# Substitutions in a minibinder against a YdhG-like protein

The site on this YdhG-like domain-containing protein from Flavobacteriia mixes aromatic rings with charged and polar groups on strands, loops and helices. A binder must cover the rings without leaving nearby charges buried and unpaired. All structures and binding effects described here come from computation, not measurement.

Target sequence: MSTPIFPPNRPFTKKRCFEWRAFIRTQCPNAEEVISYGMPAFKETKVLVYYEAFKNHVGFYPTAAPIVRFEEELKASGLTFSKGAVQLPLTGVWPEALLIQMIAYRQEVAGVKVLRS

Starting binder, 94 residues: MSELDRLIDRLNGLLALVEKAMDAQLDDPEVSEEDKETARRYKRIMDEIIRDYESAEPPPGDEEILEFISMANAAIERYVAEIAENDREQRRRQ

Computed backbone of the complex, before any changes:
């Protein structure tokens, strides 16, 4: 049961998490939505992406490989990130082209076919 | 020592440290029930990571160990954030 996927009592964070969930679904349409390690996640053979709502951001966890691969682009984007996590702000426009590339790279590394639109 | 052995040592050290810290919270009578509930929830998450690591077949390679480390670190980040939020709410009531 994937209800709930958002922290309680955070309506603004819930909205951004729904937007993020919808965004990932367009990139991983064959993935099953699961709860893994206490987080909502998109899984095919393996979990591709985890995410979580926090007080001031949405946490995006594409695993370490995409973060290493796109480190310079992440720095240029101004997003806060670590070796396993990227923080998506609750306001403003996300760098969607970069995020698409990171998800596609994760699918490639995991041996999952990239979705054609 | 191989790179895989180093990563396994990193994972085991991280998991042991986190479990010890959570157990200390659960055993401390000065820790609020809200913080104990938070610790119990994240202890279950750490137990899931441990079970998946121990039951992996074939045994996990470098990339899989790095993923376990990443998930443990994500759980720690969430745990710390929740404890900080709980403590802010408790101070507000005082």
């Amino acid at each position: 049961m994937s209800t709930p996927i958002f922290p309680p009592n955070r309506p603004f964070t819930k909205k951004r998490c729904f937007e993020w969930r919808a965004f990932i679904r367009t990139q991983c349409p064959n993935a099953e939505e699961v709860i893994s390690y206490g987080m909502p996640a998109f899984k095919e053979t393996k979990v591709l992406v985890y995410y979580e709502a926090f007080k001031n951001h949405v946490g995006f966890y594409p695993t370490a490989a995409p973060i290493v691969r796109f480190e310079e682009e992440l720095k240029a984007s101004g997003l806060t990130f670590s070796k396993g996590a990227v923080q998506l702000p609750l306001t403003g426009v996300w760098p969607e082209a970069l995020l698409i590339q990171m998800i596609a790279y994760r699918q490639e590394v995991a041996g999952v076919k990239v979705l054609r639109s | 020592m191989s790179e895989l052995d180093r990563l396994i040592d990193r994972l085991n050290g991280l998991l042991a440290l986190v479990e010890k810290a959570m157990d200390a919270q659960l055993d401390d009578p000065e820790v609020s029930e809200e913080d104990k509930e938070t610790a119990r929830r994240y202890k279950r998450i750490m137990d899931e990571i441990i079970r998946d690591y121990e039951s992996a077949e074939p045994p996990p390679g470098d990339e899989e160990i790095l993923e376990f480390i990443s998930m443990a670190n994500a759980a720690i980040e969430r745990y710390v954030a929740e404890i900080a939020e709980n403590d802010r709410e408790q101070r507000r009531r005082q």

The binder initially meets the target through its second and third helices. Each candidate carries substitutions in the incumbent, the best design so far, and is compared with it.

## Alanine 81 to isoleucine and glutamate 85 to tyrosine

In the binder's third helix, Ala81 has no stable target contact, while Glu85 forms salt bridges with target Arg10 and Lys55. Predicted binding moves sharply upward, and this candidate becomes the incumbent.

Ile81 packs against target Phe54 and His57, and Tyr85 against Lys55. Elsewhere, binder Glu67, Ser70 and Glu77 gain contacts with target Lys46, Ala64 and Ser82, respectively. Covering aromatic surface with isoleucine plausibly helps, but the pair does not isolate either substitution.

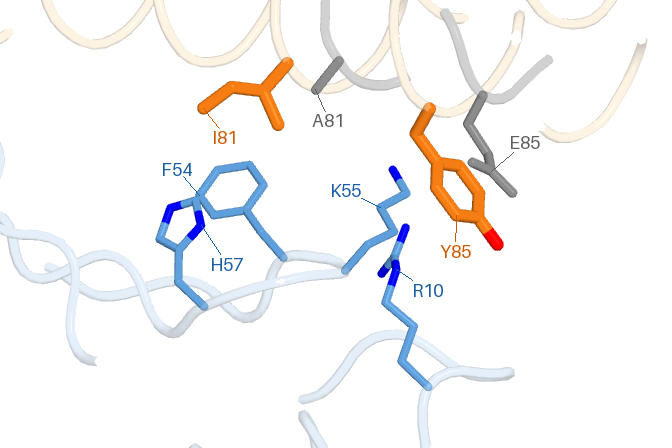
Alanine 81 to isoleucine and glutamate 85 to tyrosine near target Arg10, Phe54, Lys55 and His57, with old side chains gray, new ones orange and target residues blue. Only one of the repeated predictions is pictured each time, with dashes for its possible hydrogen bonds; the discussion ignores those that don't recur across predictions.

## Glutamate 63 to alanine and glutamate 67 to alanine

On the same helix, Glu63 grazes target Val109, while Glu67 pairs with target Lys46 and Arg106 and rests on Thr63. With both alanines, predicted binding weakens greatly, and the incumbent stays.

No reliable bound arrangement emerges. Losing the carboxylate between the target's positive charges is a likely cause, although position 63 may contribute.

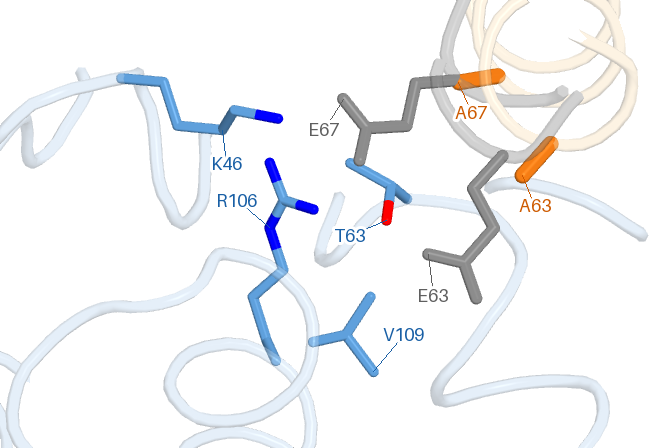
Glutamate 63 and glutamate 67 to alanine, near target Lys46, Thr63, Arg106 and Val109.

## Glutamate 63 to glutamine and glutamate 77 to lysine

Binder Glu63 lies at the edge of the interface, and Glu77 hydrogen-bonds to target Ser82. Introducing glutamine and lysine is predicted to lower binding severely, so neither is kept.

The binder's placement becomes uncertain. Lysine cannot accept a hydrogen bond as glutamate does, but this candidate, like the previous one, also removes the charge at position 63.

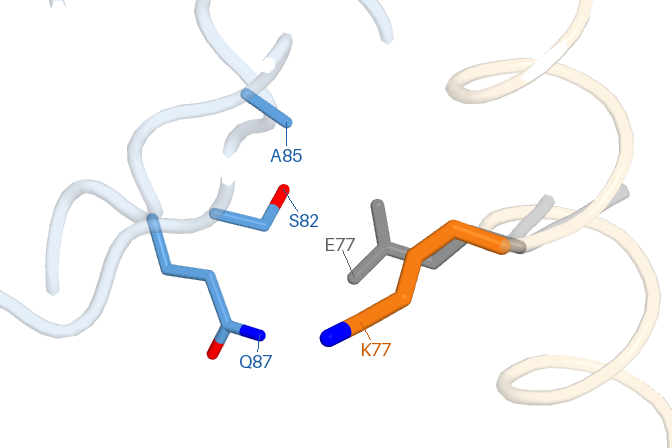
Glutamate 77 to lysine, near target Ser82, Ala85 and Gln87.

## Aspartate 52 to asparagine and leucine 66 to methionine

Asp52, in the binder's second helix, packs against and hydrogen-bonds to target Tyr37; binder Leu66 has no lasting contact. Computed binding falls steeply, and the incumbent stands.

The complex cannot be placed with confidence. A neutral amide may be a poorer partner for the tyrosine hydroxyl than a carboxylate, though an effect of methionine is not excluded.

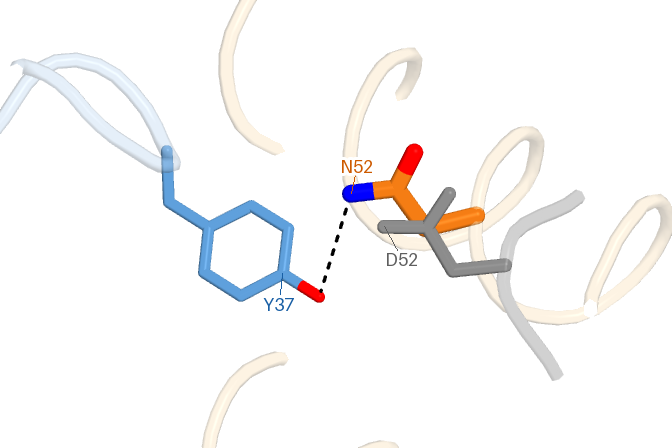
Aspartate 52 to asparagine, beside target Tyr37.

## Arginine 78 to glycine

Arg78, in the binder's third helix, lies against target Met39, Phe54 and Tyr61, hydrogen-bonds to the Tyr37 backbone and forms a salt bridge with Glu52. With glycine, modelled binding weakens, and arginine is retained.

Gly78 only brushes target Phe54. New hydrogen bonds from binder Tyr42 and Asn86 to target Glu52 and Lys55 apparently cannot replace arginine's combination of reach, packing and charge.

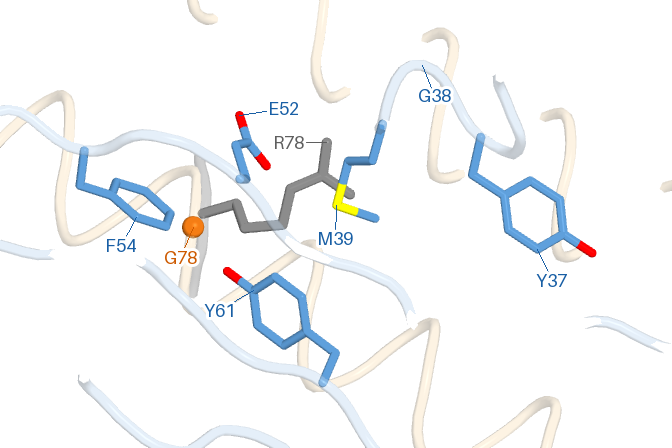
Arginine 78 to glycine, among target Tyr37, Met39, Glu52, Phe54 and Tyr61.

## Glutamate 48 to aspartate

Glu48, in the binder's second helix, packs against target Tyr37. Introducing aspartate is expected to lower binding sharply, and the candidate is set aside.

No dependable binding geometry remains. Charge is unchanged, so the loss may reflect a side chain too short to cover the ring, or aspartate's poorer fit in helices.

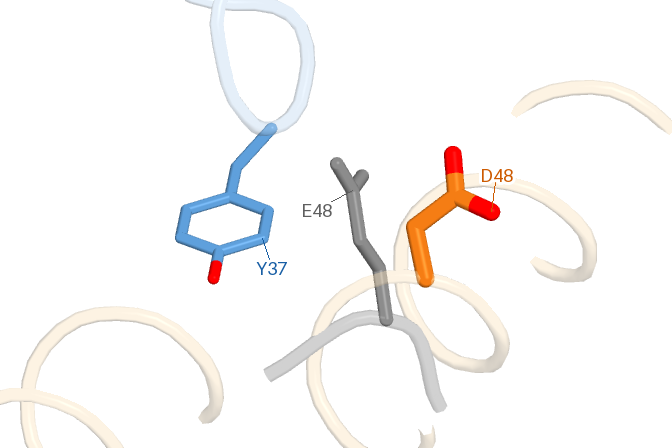
Glutamate 48 to aspartate, beside target Tyr37.

## Phenylalanine 68 to tryptophan and methionine 71 to leucine

In the third helix, binder Phe68 skims target Tyr37, and Met71 packs against Tyr37 and Tyr50. The predicted direction of binding is downward, and the incumbent remains.

Both replacements keep the same partners, so the contacts do not explain the decline. Either tryptophan's bulk or leucine's branching could fit less well.

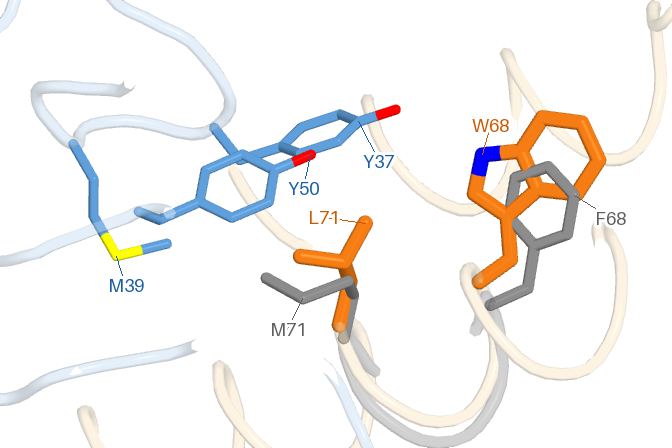
Phenylalanine 68 to tryptophan and methionine 71 to leucine, near target Tyr37, Met39 and Tyr50.

## Isoleucine 45 to asparagine and glutamate 82 to phenylalanine

Binder Ile45, in the second helix, covers target Tyr37 and Gly38. Binder Glu82, in the third, pairs with target Arg10 but sits near the like-charged Glu52. With both substitutions, predicted binding weakens drastically, and neither is adopted.

The binding mode is unresolved. Placing a polar amide against the ring and removing a salt bridge are both plausible costs.

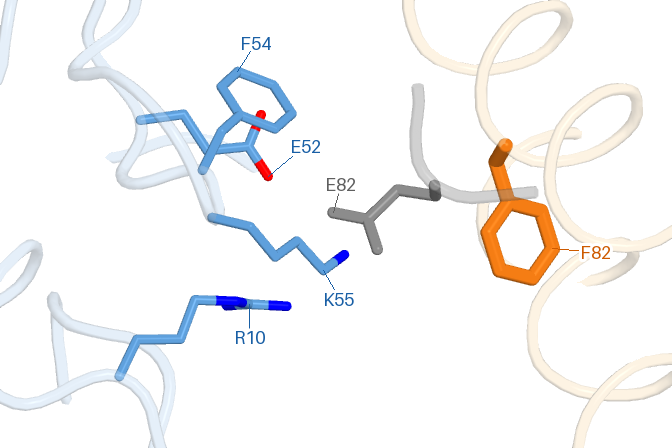
Glutamate 82 to phenylalanine, near target Arg10, Glu52, Phe54 and Lys55.

## Isoleucine 49 to valine and arginine 78 to valine

Binder Ile49 packs on target Tyr37 from the second helix, while Arg78 reaches across to target Glu52. Introducing the valines is predicted to lower binding greatly, leaving the incumbent in place.

No convincing complex forms in the prediction. Both side chains shorten and a charge disappears, so the cost of Val49 alone is unknown.

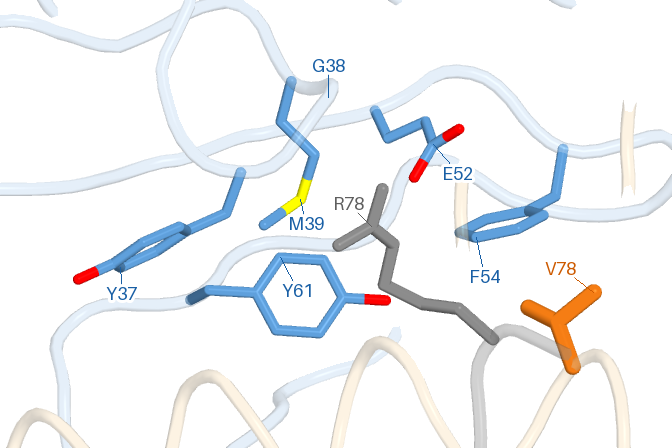
Arginine 78 to valine, among target Tyr37, Met39, Glu52, Phe54 and Tyr61.

## Asparagine 73 to histidine

Asn73, in the binder's third helix, makes no consistent target contact. Computed binding moves upward, and the candidate becomes the incumbent.

His73 has no stable partner either, although binder Glu89 gains a salt bridge with target Lys55. The effect may be indirect; no contact at position 73 accounts for it.

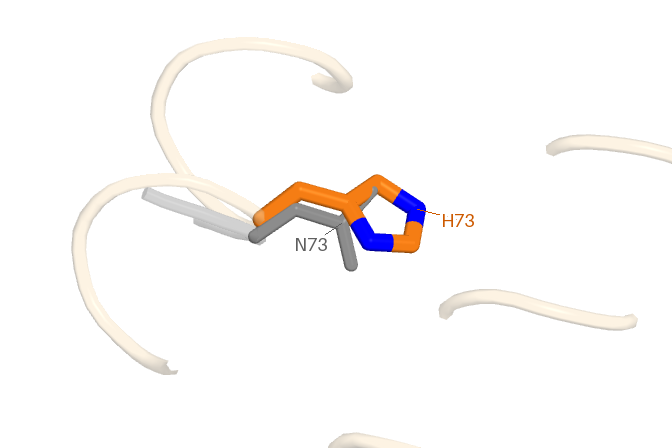
Asparagine 73 to histidine, with no target residue near enough to draw.

## Isoleucine 81 to threonine

Binder Ile81 rests against target Phe54. With threonine, predicted binding weakens, so isoleucine stays.

Thr81 still meets the ring, but the bridge from binder Glu89 to target Lys55 disappears. A smaller, more polar side chain probably covers phenylalanine less effectively.

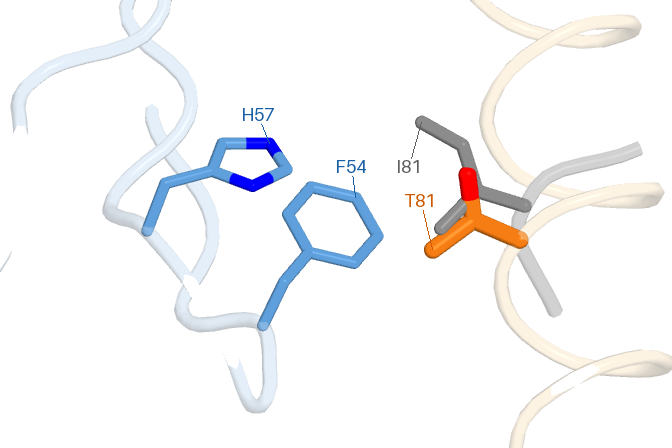
Isoleucine 81 to threonine, near target Phe54 and His57.

## Arginine 78 to asparagine

Binder Arg78 still joins the target's Tyr37 backbone to Glu52 while packing on Met39, Phe54 and Tyr61. Introducing asparagine is expected to lower binding severely, and it is not kept.

Asn78 touches target Phe54 and hydrogen-bonds to Tyr61, but presumably lacks the length and charge to replace arginine. The contacts do not show why this loss exceeds that with glycine.

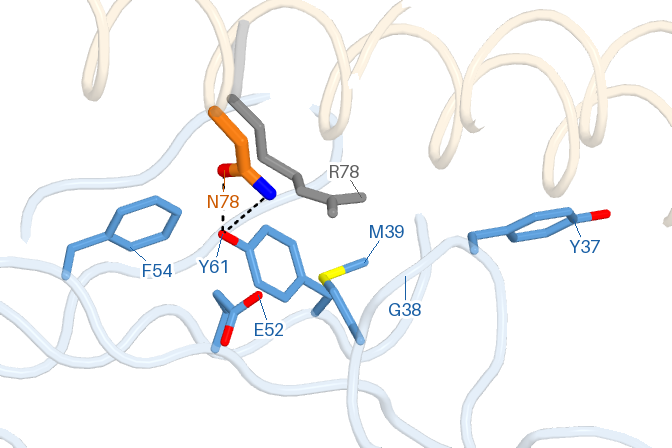
Arginine 78 to asparagine, among target Tyr37, Met39, Glu52, Phe54 and Tyr61.

## Tyrosine 85 to glutamate

Binder Tyr85 lies against target Lys55, and this substitution restores the starting residue. The predicted direction is upward, giving a new incumbent.

Glu85 packs on target Phe54 and Lys55 and hydrogen-bonds to the Lys55 backbone, while binder Ile81 regains target His57. An acid probably suits this lysine-bearing loop better. The result suggests that the first candidate's gain owes more to Ile81 than to Tyr85.

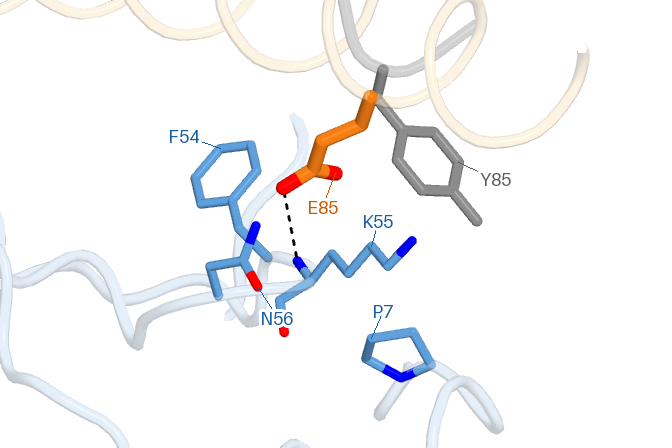
Tyrosine 85 to glutamate, near target Pro7, Phe54, Lys55 and Asn56.

## Serine 70 to asparagine and arginine 78 to serine

Ser70, in the binder's third helix, touches target Ala64 and hydrogen-bonds to its backbone; binder Arg78 keeps its partners around target Glu52. With this pair, modelled binding weakens greatly, and the incumbent is retained.

The binder has no well-defined placement. Losing arginine may suffice, so the tolerance for Asn70 is unresolved.

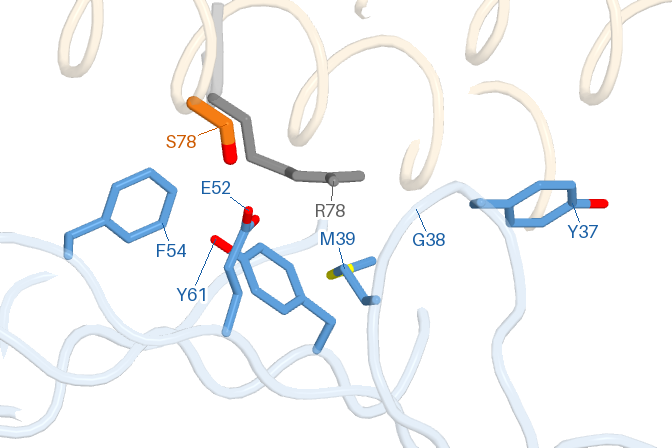
Arginine 78 to serine, among target Tyr37, Met39, Glu52, Phe54 and Tyr61.

## Arginine 78 to isoleucine and glutamate 89 to threonine

Binder Arg78 pairs with target Glu52, and Glu89, further along the helix, with target Lys55. Introducing both substitutions is predicted to lower binding sharply, and neither carries forward.

The bound geometry is again uncertain. Isoleucine offers hydrophobic surface but cannot replace arginine's polar bonds, and threonine removes another charge; their shares cannot be separated.

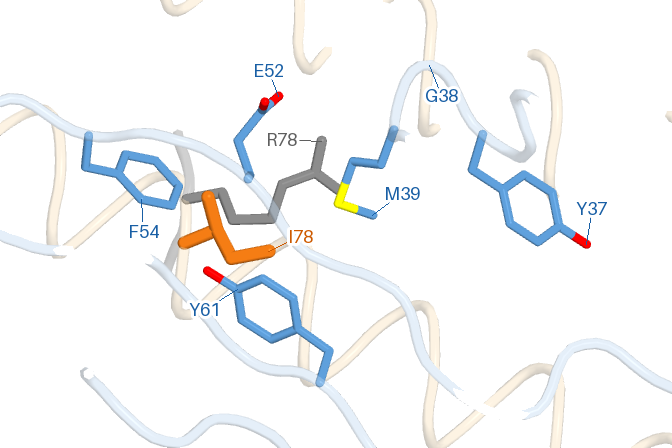
Arginine 78 to isoleucine, among target Tyr37, Met39, Glu52, Phe54 and Tyr61.

## Leucine 7 to glutamate and glutamate 82 to arginine

Leu7, in the binder's first helix, just reaches target Lys83, while binder Glu82 sits near the like-charged target Glu52. Computed binding rises, and the candidate becomes the incumbent.

Glu7 forms a salt bridge with target Lys83, which binder His73 now also touches. Arg82 pairs with target Glu52, displacing binder Arg41, and also packs on Phe54 and hydrogen-bonds to the Ala53 backbone. Better charge matching is the likely reason, though neither substitution is tested alone.

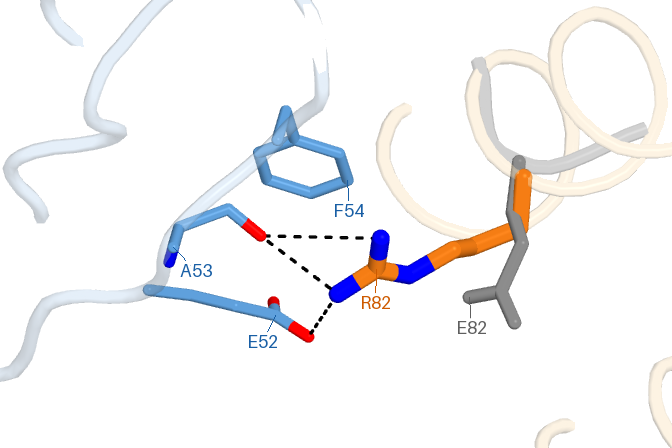
Glutamate 82 to arginine, near target Glu52, Ala53 and Phe54.

## Glutamate 64 to glycine

Glu64, early in the binder's third helix, forms a salt bridge with target Lys46. With glycine, predicted binding holds roughly steady, and the incumbent stays.

Gly64 makes no lasting contact. The bridge may be dispensable because binder Glu67 also pairs with that lysine.

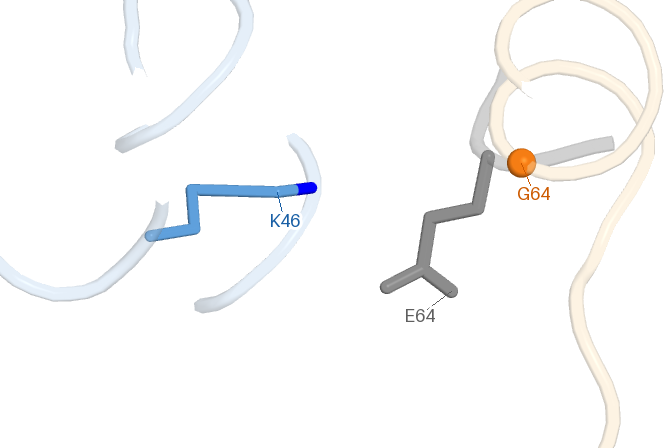
Glutamate 64 to glycine, beside target Lys46.

## Isoleucine 45 to tyrosine

Binder Ile45 packs against target Tyr37. Introducing tyrosine is expected to leave binding essentially intact, and the incumbent is unchanged.

Tyr45 covers target Tyr37 and Gly38, and binder Tyr42 gains a hydrogen bond to target Glu52. Either large side chain apparently covers the ring adequately.

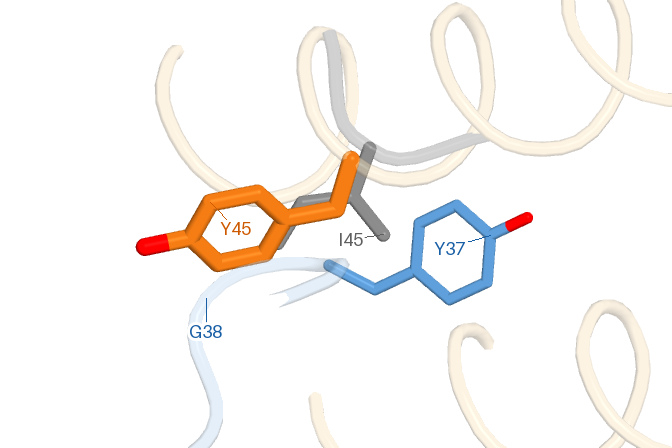
Isoleucine 45 to tyrosine, beside target Tyr37 and Gly38.

## The resulting design

The best design carries leucine 7 to glutamate, asparagine 73 to histidine, alanine 81 to isoleucine and glutamate 82 to arginine. Its interface is confidently modelled, and its predicted binding far exceeds that of the start.

Final sequence: MSELDREIDRLNGLLALVEKAMDAQLDDPEVSEEDKETARRYKRIMDEIIRDYESAEPPPGDEEILEFISMAHAAIERYVIRIAENDREQRRRQ

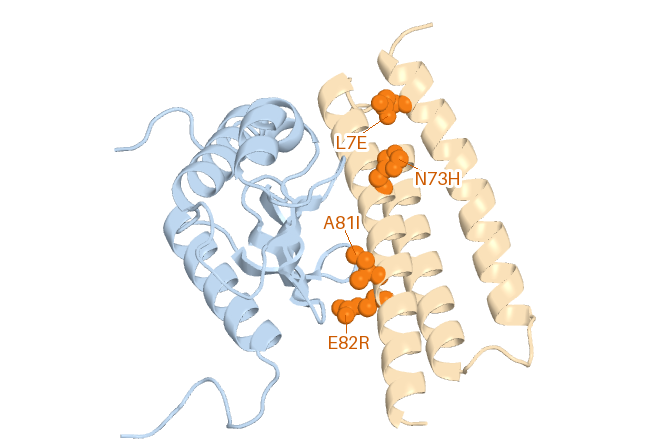
The final complex, with the target pale blue, the binder pale orange and side chains that differ from the start as orange spheres.

## What the target wants from a binder

The predictions favor surrounding target Tyr37 with binder Glu48, Ile49, Asp52, Met71 and a large side chain at position 45, either isoleucine or tyrosine. They favor arginine at binder position 78, where length and charge serve the target's Glu52, Tyr37 backbone and neighboring rings together. Beside target Phe54 and His57, hydrophobic Ile81 is preferred.

Around this core, the predictions favor complementary charges: binder Arg82 at target Glu52, Glu7 at Lys83, Glu85 near Lys55, and Glu67 between Lys46 and Arg106. Binder Ser70 and Glu77 supply hydrogen bonds, and His73 helps for unclear reasons. Support for positions 7, 49, 52, 67, 70, 71, 77 and 82 comes only from paired substitutions.

The predictions argue against replacing binder Arg78, shortening Glu48 or putting a small polar residue at position 81. Removing acids from the third helix also warrants caution, although the salt bridge from Glu64 appears expendable.